# Reshaping an antibody interface against a TIGR01244 family phosphatase

A methionine, its long nonpolar side chain set in a loop beside two helical stretches, marks this site on a TIGR01244 family phosphatase from Alphaproteobacteria. The binder was an antibody Fv. All structures and effects on binding described here were computed, and none has been tested experimentally.

Target sequence: MNIRQISDAYSVSPQISVEDVAAIKAAGFKSVICNRPDNEDPGQPSAGEIKAAVEAAGLEFRWVPVISGQMTAQNVDDQAEALDALPGPVFAYCRSGTRCTNLYAAVQQSRG

Starting Fv: VH: QVQLQESGPGLVKPSETLSLTCTVSGFSLSLFILHWVRQAPGKGLEWLGVIFPGGSPYYNTPFTSRLTISVDTSKNQFSLKLSSVTAADTAVYYCARGFIPSPMHWGQGTLVTVSS VL: EIVLTQSPDFQSVTPKEKVTITCRASQSVSKYLHWYQQKPDQSPKLLIKHASESVSGIPSRFSGSGSGTDFTLTINSLEAEDAATYYCQQDFMLRWTFGQGTKLEIK

This is the structural model for those sequences.
């Protein structure tokens, strides 16, 4: 699991598995956001499978899917809402972590 | 306050590479999302691409083979390179702040003429 | 790609008249439609953001309306300095697009 910290409140990662959830909890994260649509790659765990594992571990979960290369203003608003509602620190993932990173930058710039 | 300033040579020969920089002051590059736009003489505005703070660029489709947008955080500069230029690439080139809610600030623009 | 189509392309207008410029998007852009004014040899200047929101320093004679696919910029009582080209722009998608422009001239 390759975690990259963006701020004290927000870290990103490539795609995770259900087995990674224990380590995410042990690292002190309180919430998980999935920024990846289902069915992007063969063998990709669904957001629903990850959600179930995250919630079973006592963490909160949100799904804010962003189509690669097609980020929208609605995606930014939805991510901002999720970040406001979720207990921190927040762990976000997509395929490589790039969409999660860019989405956070867009949220912060929209508020600045 | 955010300030954006484009710079580069005003004249580029056909088939060469057009290189521009955008210098940013009054803002941290770690959160700056920067767009490039151009306007050929007498024509409308054309979006070229955007770069996010992590260095991820996204290009307008016609330019994907010729355009490179990058950032140099040590110099507080963004760069645009357009290869294999022709007279059709003659334009005023702008850098502009932001993805959302809207660009609040455009640079003043720099004219690049492609001529032998 | 979201195509923005402005109407009219050109208009010759008498001072003090009301001017209306429309912008139609090929698909919904919600409120994420902005209007710019551009005078010769100048960079574009933001007039209206998010379809209808005012911008500091812009005269109150400029107003915008609409959402989704149909948007309007209105100049209530045109002044001579309003001779310029006007553009709509969407940033609903990461990939910006602009309308083709509407040139206003004074009679």
């Amino acid at each position: 699991m390759n975690i990259r910290q963006i701020s004290d409140a927000y870290s990103v990662s490539p795609q995770i598995s259900v087995e990674d959830v224990a380590a995410i909890k042990a690292a002190g994260f309180k919430s998980v956001i999935c920024n990846r649509p289902d069915n992007e790659d063969p063998g990709q765990p669904s957001a629903g499978e990850i959600k179930a594992a995250v919630e079973a571990a006592g963490l909160e979960f949100r799904w804010v899917p962003v189509i690669s290369g097609q980020m929208t203003a609605q995606n930014v608003d939805d991510q901002a809402e999720a970040l406001d509602a979720l207990p921190g620190p927040v762990f976000a993932y997509c395929r490589s972590g790039t969409r999660c990173t860019n989405l956070y930058a867009a949220v912060q710039q929209s508020r600045g | 306050q955010v300030q954006l300033q484009e710079s580069g040579p005003g004249l580029v020969k056909p088939s060469e590479t057009l290189s521009l920089t955008c210098t940013v002051s009054g803002f941290s590059l770690s959160l700056f999302i920067l767009h490039w736009v151009r306007q050929a003489p007498g024509k409308g505005l054309e979006w070229l691409g955007v770069i996010f703070p992590g260095g991820s660029p996204y290009y307008n489709t016609p330019f994907t083979s010729r355009l490179t947008i990058s950032v140099d955080t040590s110099k507080n500069q963004f760069s645009l390179k357009l290869s294999s230029v022709t007279a059709a690439d003659t334009a005023v080139y702008y850098c502009a702040r932001g993805f959302i809610p809207s660009p609040m600030h455009w640079g003043q623009g720099t004219l690049v003429t492609v001529s032998s | 790609e979201i195509v923005l189509t402005q109407s009219p392309d050109f208009q010759s207008v008498t001072p003090k008249e009301k001017v209306t410029i429309t912008c139609r998007a090929s698909q919904s852009v919600s409120k994420y439609l902005h209007w710019y004014q551009q005078k010769p040899d100048q960079s574009p200047k933001l007039l209206i953001k998010h379809a209808s929101e005012s911008v500091s320093g812009i005269p109150s004679r400029f107003s915008g309306s609409g959402s989704g696919t149909d948007f309007t910029l209105t100049i209530n009582s045109l002044e001579a300095e309003d001779a310029a080209t006007y553009y709509c722009q969407q940033d609903f998608m990461l990939r910006w697009t602009f309308g083709q422009g509407t040139k206003l001239e004074i009679k």

Numbering is sequential along each chain. H: and L: mark the antibody's heavy and light chains, and residues without a prefix belong to the target. Each variant was compared with the parent, the best design up to that point.

## 1. H:L31I + H:G98E

H:L31I + H:G98E ranked far lower than the starting design. In the parent, H:Leu31 of CDR-H1 rested against Gln108, while H:Gly98 of CDR-H3 grazed Gln109. The variant could not be placed reliably on the target. A charged side chain may have been hard to fit where glycine had been, though neither change was tested alone.

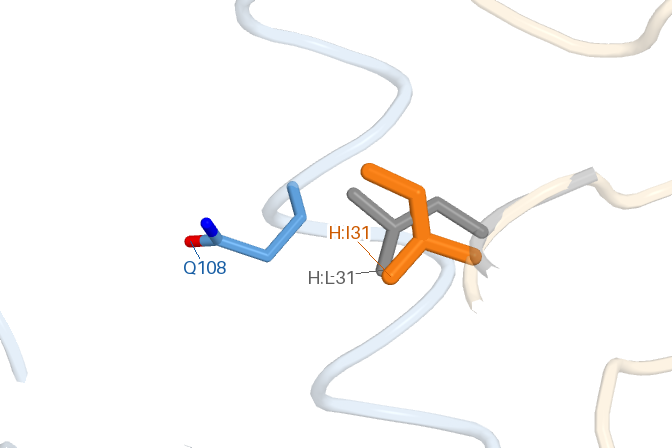
H:L31I near Gln108, with the old side chain gray, the new one orange and the target blue. Each close-up shows one of several predicted models, with close polar atoms joined by dashes; a bond that most other predictions lack is treated as absent in the text.

## 2. H:F32D + H:I33P + H:Y58A

The predicted effect of H:F32D + H:I33P + H:Y58A was strongly negative, and no dependable binding geometry emerged. H:Ile33 had lain against Ala105, Ala106 and Gln109, hydrogen-bonding to the last through its backbone. Proline restricts the backbone and lacks an amide hydrogen, so it may have disturbed this arrangement. Alanine also removed the H:Tyr58 side chain that had reached Gly69 and Asn102.

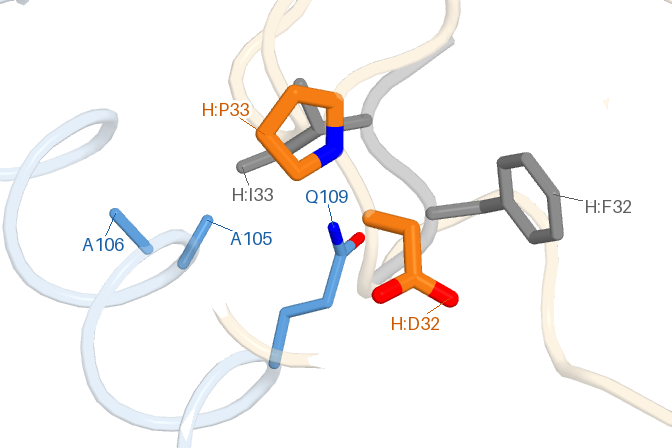
H:I33P and H:F32D overlaid on the parent's pose, beside Ala105, Ala106 and Gln109.

## 3. H:I33Y + H:I100L + L:Y32N + L:L94W

With H:I33Y + H:I100L + L:Y32N + L:L94W, the Fv was expected to be a much weaker binder. In the parent, H:Ile100 touched Ala73 and Val76, L:Tyr32 hydrogen-bonded to Asp77, and L:Leu94 paired backbones with Met71. The variant's placement was uncertain, leaving crowding by the new rings and loss of the light-chain tyrosine as plausible causes.

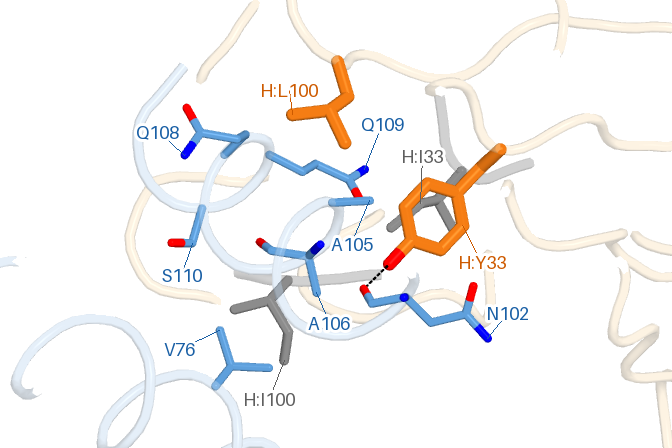
H:I33Y and H:I100L with Val76, Ala105, Ala106 and Gln109.

## 4. H:F52N + H:F99Y + L:Y32E + L:F92P

H:F52N + H:F99Y + L:Y32E + L:F92P was predicted to be highly deleterious and gave no convincing complex. H:Phe52 and H:Phe99 had both leaned on Met71, which more polar replacements might suit poorly. Glutamate in place of L:Tyr32 could also have repelled Asp77.

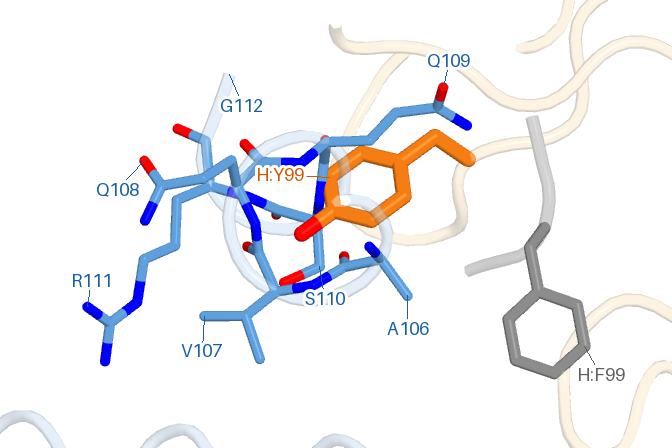
H:F99Y superimposed on the parent's pose, alongside Ala106 through Gly112.

## 5. H:I33M + H:F52L + H:F99L

The modelled interface deteriorated sharply with H:I33M + H:F52L + H:F99L, and its new contacts could not be trusted. All three replacements were hydrophobic, which suggests that nonpolar character alone was insufficient. The flat rings against Met71, or the branched isoleucine against Ala105 and Ala106, probably supplied a shape that the substitutes lacked.

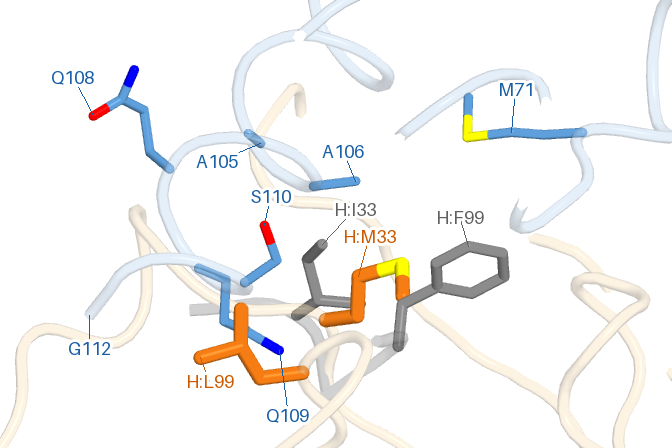
H:F99L and H:I33M laid over the parent's pose, with Met71, Ala105, Ala106 and Gln109.

## 6. H:I33R + H:F52V + L:F92L

H:I33R + H:F52V + L:F92L ranked far lower, with no well-defined docking arrangement. Arginine put a long, charged side chain at a position that had faced the target's alanines, a likely mismatch. The other changes removed rings that had met Met71, Asn102 and Thr72, so the cause could not be narrowed to one position.

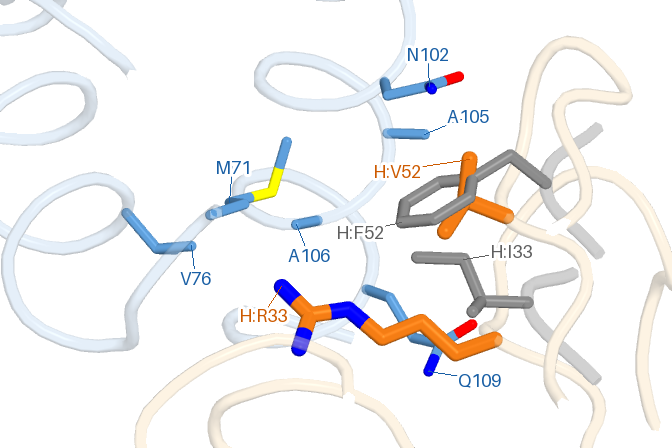
H:I33R and H:F52V mapped onto the parent's pose, near Met71, Asn102, Ala105 and Ala106.

## 7. H:Y58Q + L:D91Y

H:Y58Q + L:D91Y was predicted to be neutral, and the starting design remained the parent. H:Gln58 only brushed Gly69 and lacked the tyrosine's hydrogen bond to Asn102. L:Tyr91, like the aspartate before it, scarcely reached Ala73.

Elsewhere, L:Leu94 lost its backbone bond to Met71, but H:Arg97 bonded to the Gln109 backbone, H:Leu31 met Ala105 and H:Phe99 met Ala73. Gains and losses may have cancelled.

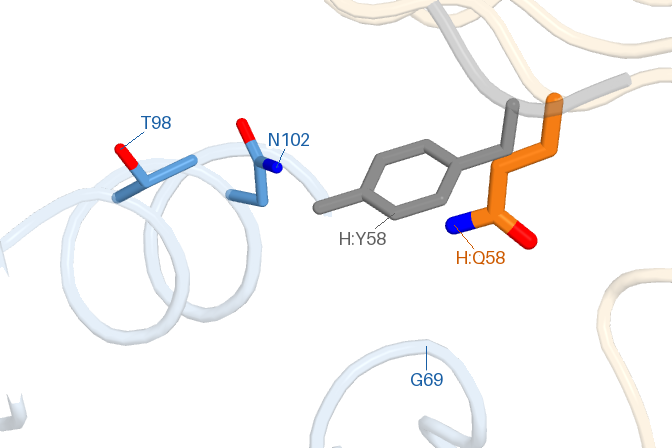
H:Y58Q with Gly69, Thr98 and Asn102.

## 8. H:I33K + H:F99Y + H:I100W

A much weaker binder was expected from H:I33K + H:F99Y + H:I100W. Its orientation on the target was unresolved. Lysine, like arginine earlier, may have been unsuited to the alanine patch, while the enlarged CDR-H3 residues could have crowded the surface around Val76.

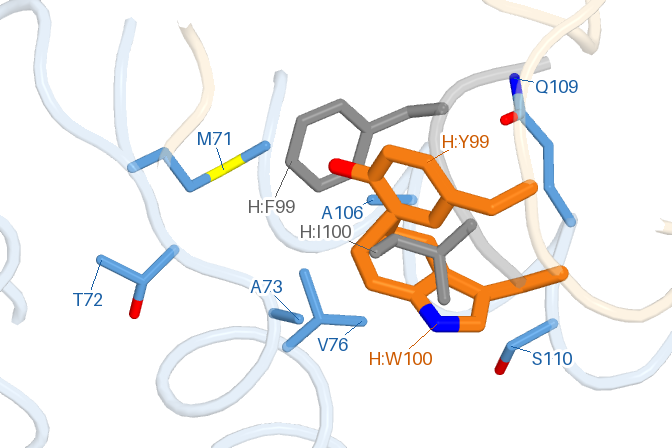
H:I100W and H:F99Y with Met71, Ala73, Val76 and Gln109.

## 9. H:L29V + L:F92Y + L:M93T

The modelled interface improved with H:L29V + L:F92Y + L:M93T, and this variant became the parent. In CDR-L3, L:Tyr92 kept the contact with Thr72 and the backbone bond to Ala73 while also reaching Gln74, a polar neighbour that may suit a hydroxyl-bearing ring. The shorter L:Thr93 largely withdrew from Gln70 and Thr72, and H:Val29, like the leucine, made no lasting contact.

H:Phe32 settled against Gln109 and L:Leu94 against Gly69 and Met71, although H:Phe99 left Val76. The benefit may have come from this wider adjustment.

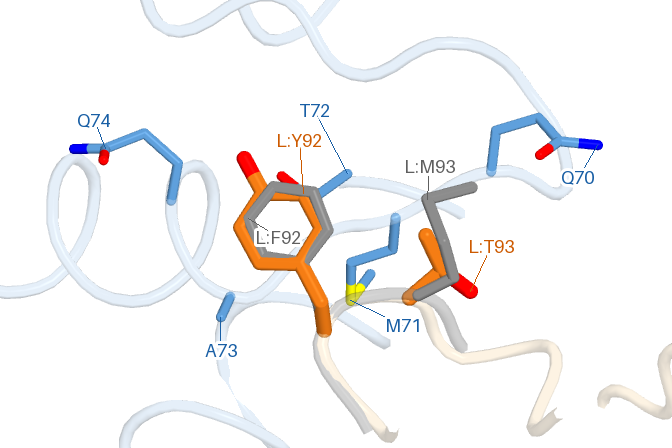
L:F92Y and L:M93T beside the stretch from Gln70 to Gln74.

## 10. H:G54S + H:P57T + H:F99W + H:P103S

H:G54S + H:P57T + H:F99W + H:P103S had a positive predicted effect, and all four changes were carried forward. H:Phe99 had been only skimming Gln109, whereas the larger H:Trp99 spanned Met71, Val76, Ala106 and Gln109, bridging both sides of the site.

H:Ser54 and the unchanged H:Ser56 formed hydrogen bonds to Asn102, and H:Ser103 bonded to the Gln109 backbone. H:Thr57 made no stable contact. H:Ile33 gained contact with Ala105 and H:Ile100 with Ser110, while L:Tyr92 and L:Leu94 lost some packing. Both the broad indole and the small hydroxyl groups plausibly helped.

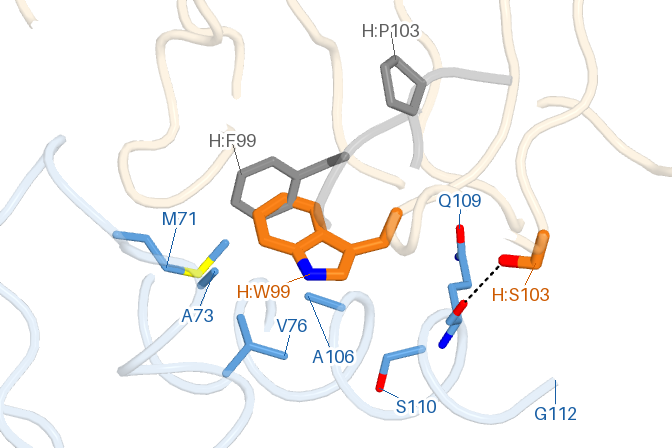
H:F99W and H:P103S with Met71, Val76, Ala106 and Gln109.

## 11. H:F52L + H:S103D

H:F52L + H:S103D was predicted to be strongly deleterious and was discarded. H:Leu52 still touched Asn102 but no longer reached Met71. H:Asp103 lost the serine's bond to the Gln109 backbone, perhaps because a carboxylate cannot donate a hydrogen bond as a hydroxyl can.

The disturbance spread, separating H:Ile33 from Ala105 and breaking the bonds from H:Leu31 to Gln109 and from H:Ser56 to Asn102. New contacts by H:Ser54 and H:Trp99 apparently did not compensate.

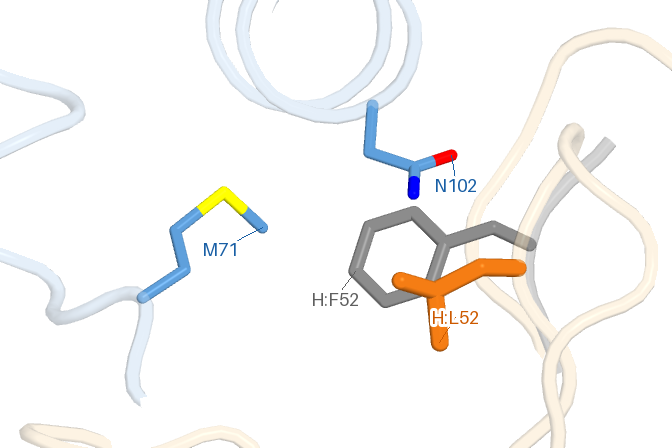
H:F52L with Met71 and Asn102.

## 12. H:Y58F + L:D91N

H:Y58F + L:D91N ranked higher and became the parent. H:Phe58 stayed against Gly69 but gave up the hydrogen bond to Asn102, which still had serine partners. L:Asn91 removed a negative charge while remaining at the fringe of Ala73. L:Tyr92 regained Thr72, and L:Leu94 traded its backbone bond to Met71 for packing.

These contacts did not clearly explain the gain. Together with variant 7, however, they suggested that the H:Tyr58 hydroxyl was dispensable.

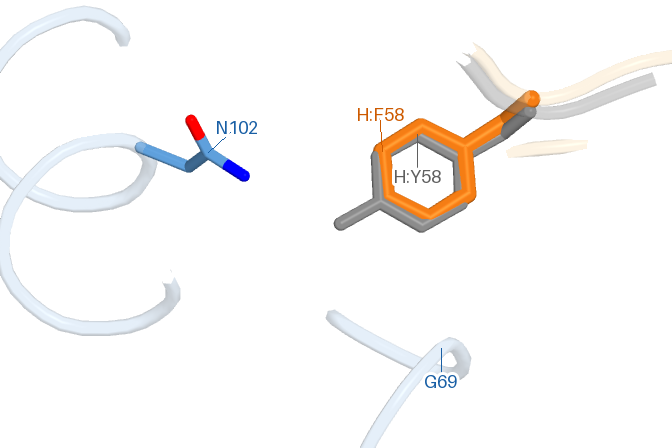
H:Y58F beside Gly69 and Asn102.

## 13. H:F32Y + L:S30Y + L:T93I

The ranking was essentially unchanged by H:F32Y + L:S30Y + L:T93I, so the parent was kept. H:Tyr32 lay against Gln109 as phenylalanine had, and L:Tyr30 found no consistent partner. L:Ile93 gained contact with Thr72 while L:Leu94 lost Met71, possibly an even exchange.

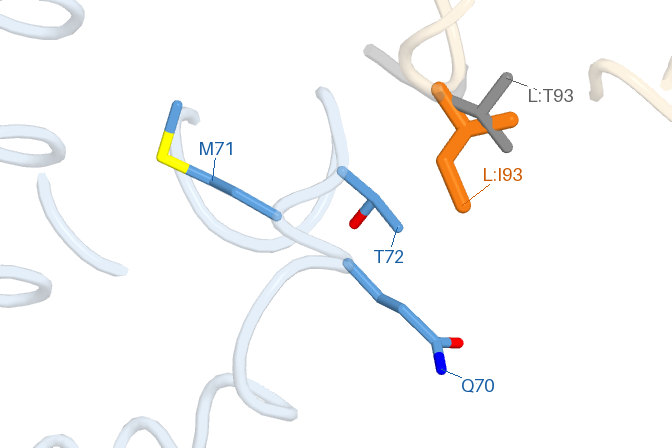
L:T93I with Gln70, Met71 and Thr72.

## 14. H:F32Y + H:I100G

The predicted effect of H:F32Y + H:I100G was neutral, and neither change was retained. H:Tyr32 again preserved the contact with Gln109. Glycine removed the contact between H:Ile100 and Ser110 at no apparent cost, suggesting that this side chain contributed little in this parent.

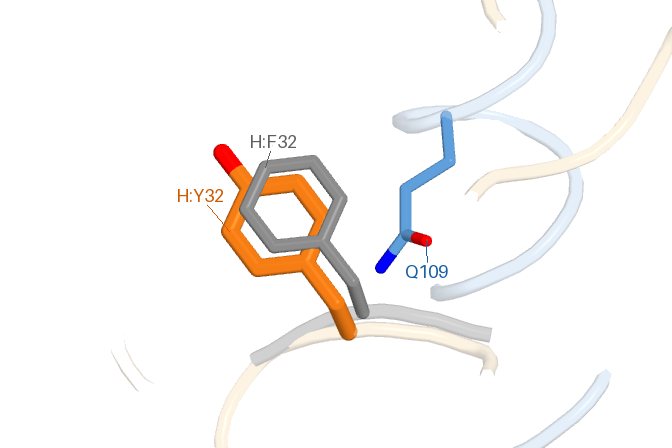
H:F32Y next to Gln109.

## 15. H:F52L + H:S103G + L:Y32D

With H:F52L + H:S103G + L:Y32D, the modelled interface deteriorated severely, leaving no credible bound position, and the parent stood. L:Tyr32 had covered Ala73, Gln74 and Asp77, hydrogen-bonding to the latter two. Aspartate removed that ring and may have repelled Asp77. The side chains of H:Phe52 and H:Ser103 were also lost, as in variant 11, so the damage may have been shared.

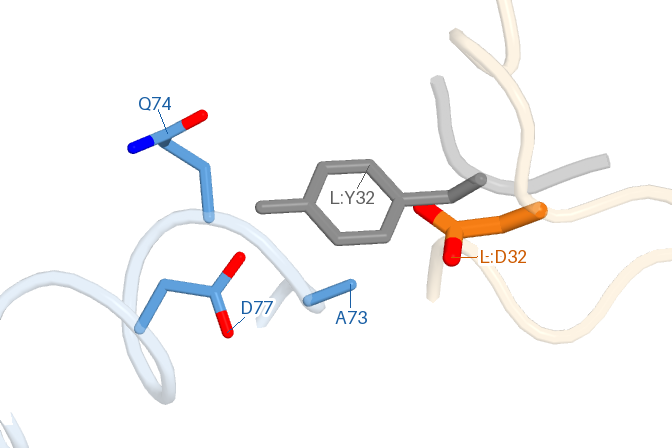
L:Y32D with Ala73, Gln74 and Asp77.

## The resulting design

The best design overall was variant 12: VH: QVQLQESGPGLVKPSETLSLTCTVSGFSVSLFILHWVRQAPGKGLEWLGVIFPSGSTFYNTPFTSRLTISVDTSKNQFSLKLSSVTAADTAVYYCARGWIPSSMHWGQGTLVTVSS VL: EIVLTQSPDFQSVTPKEKVTITCRASQSVSKYLHWYQQKPDQSPKLLIKHASESVSGIPSRFSGSGSGTDFTLTINSLEAEDAATYYCQQNYTLRWTFGQGTKLEIK

It combined the changes of variants 9, 10 and 12, ranked far higher than the start, and had a confidently predicted interface.

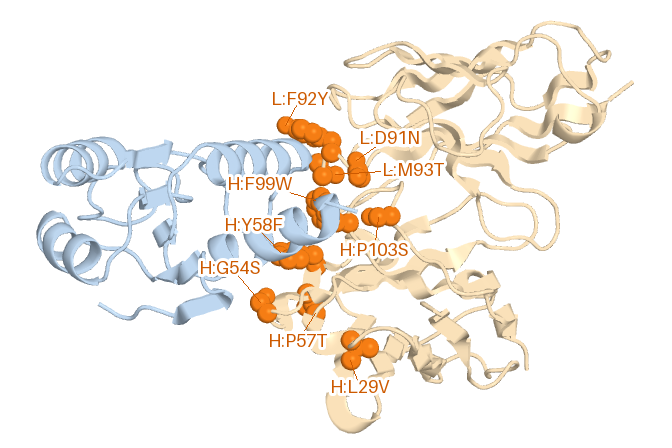
The final complex, with the target pale blue, the binder pale orange and side chains that differ from the start as orange spheres.

## What the predictions favor

At the centre of the site, the predictions favor broad aromatic side chains against Met71, supplied by H:Phe52 and H:Trp99, with the branched, nonpolar H:Ile33 over Ala105 and Ala106. Small hydroxyl groups suit the polar surroundings: H:Ser54 and H:Ser56 at Asn102, and H:Ser103 at the Gln109 backbone. Gln109 is also held by the CDR-H1 backbone and the ring of H:Phe32, for which tyrosine appears equivalent.

On the light chain, the models favor L:Tyr32 against Gln74 and Asp77, a salt bridge from L:Lys31 to Asp77, and L:Tyr92 resting on Thr72 while pairing backbones with Ala73. The H:Tyr58 hydroxyl appears expendable, and the final design seems to tolerate changes at H:Ile100 and L:Thr93.

The predictions argue against charge or proline at H:Ile33, smaller side chains at H:Phe52, and acidic replacements for H:Gly98, H:Ser103 or L:Tyr32. Each of these was tried only alongside other changes, so the warnings are firmest where they recurred: every variant that replaced H:Ile33, H:Phe52 or L:Tyr32 ranked far lower.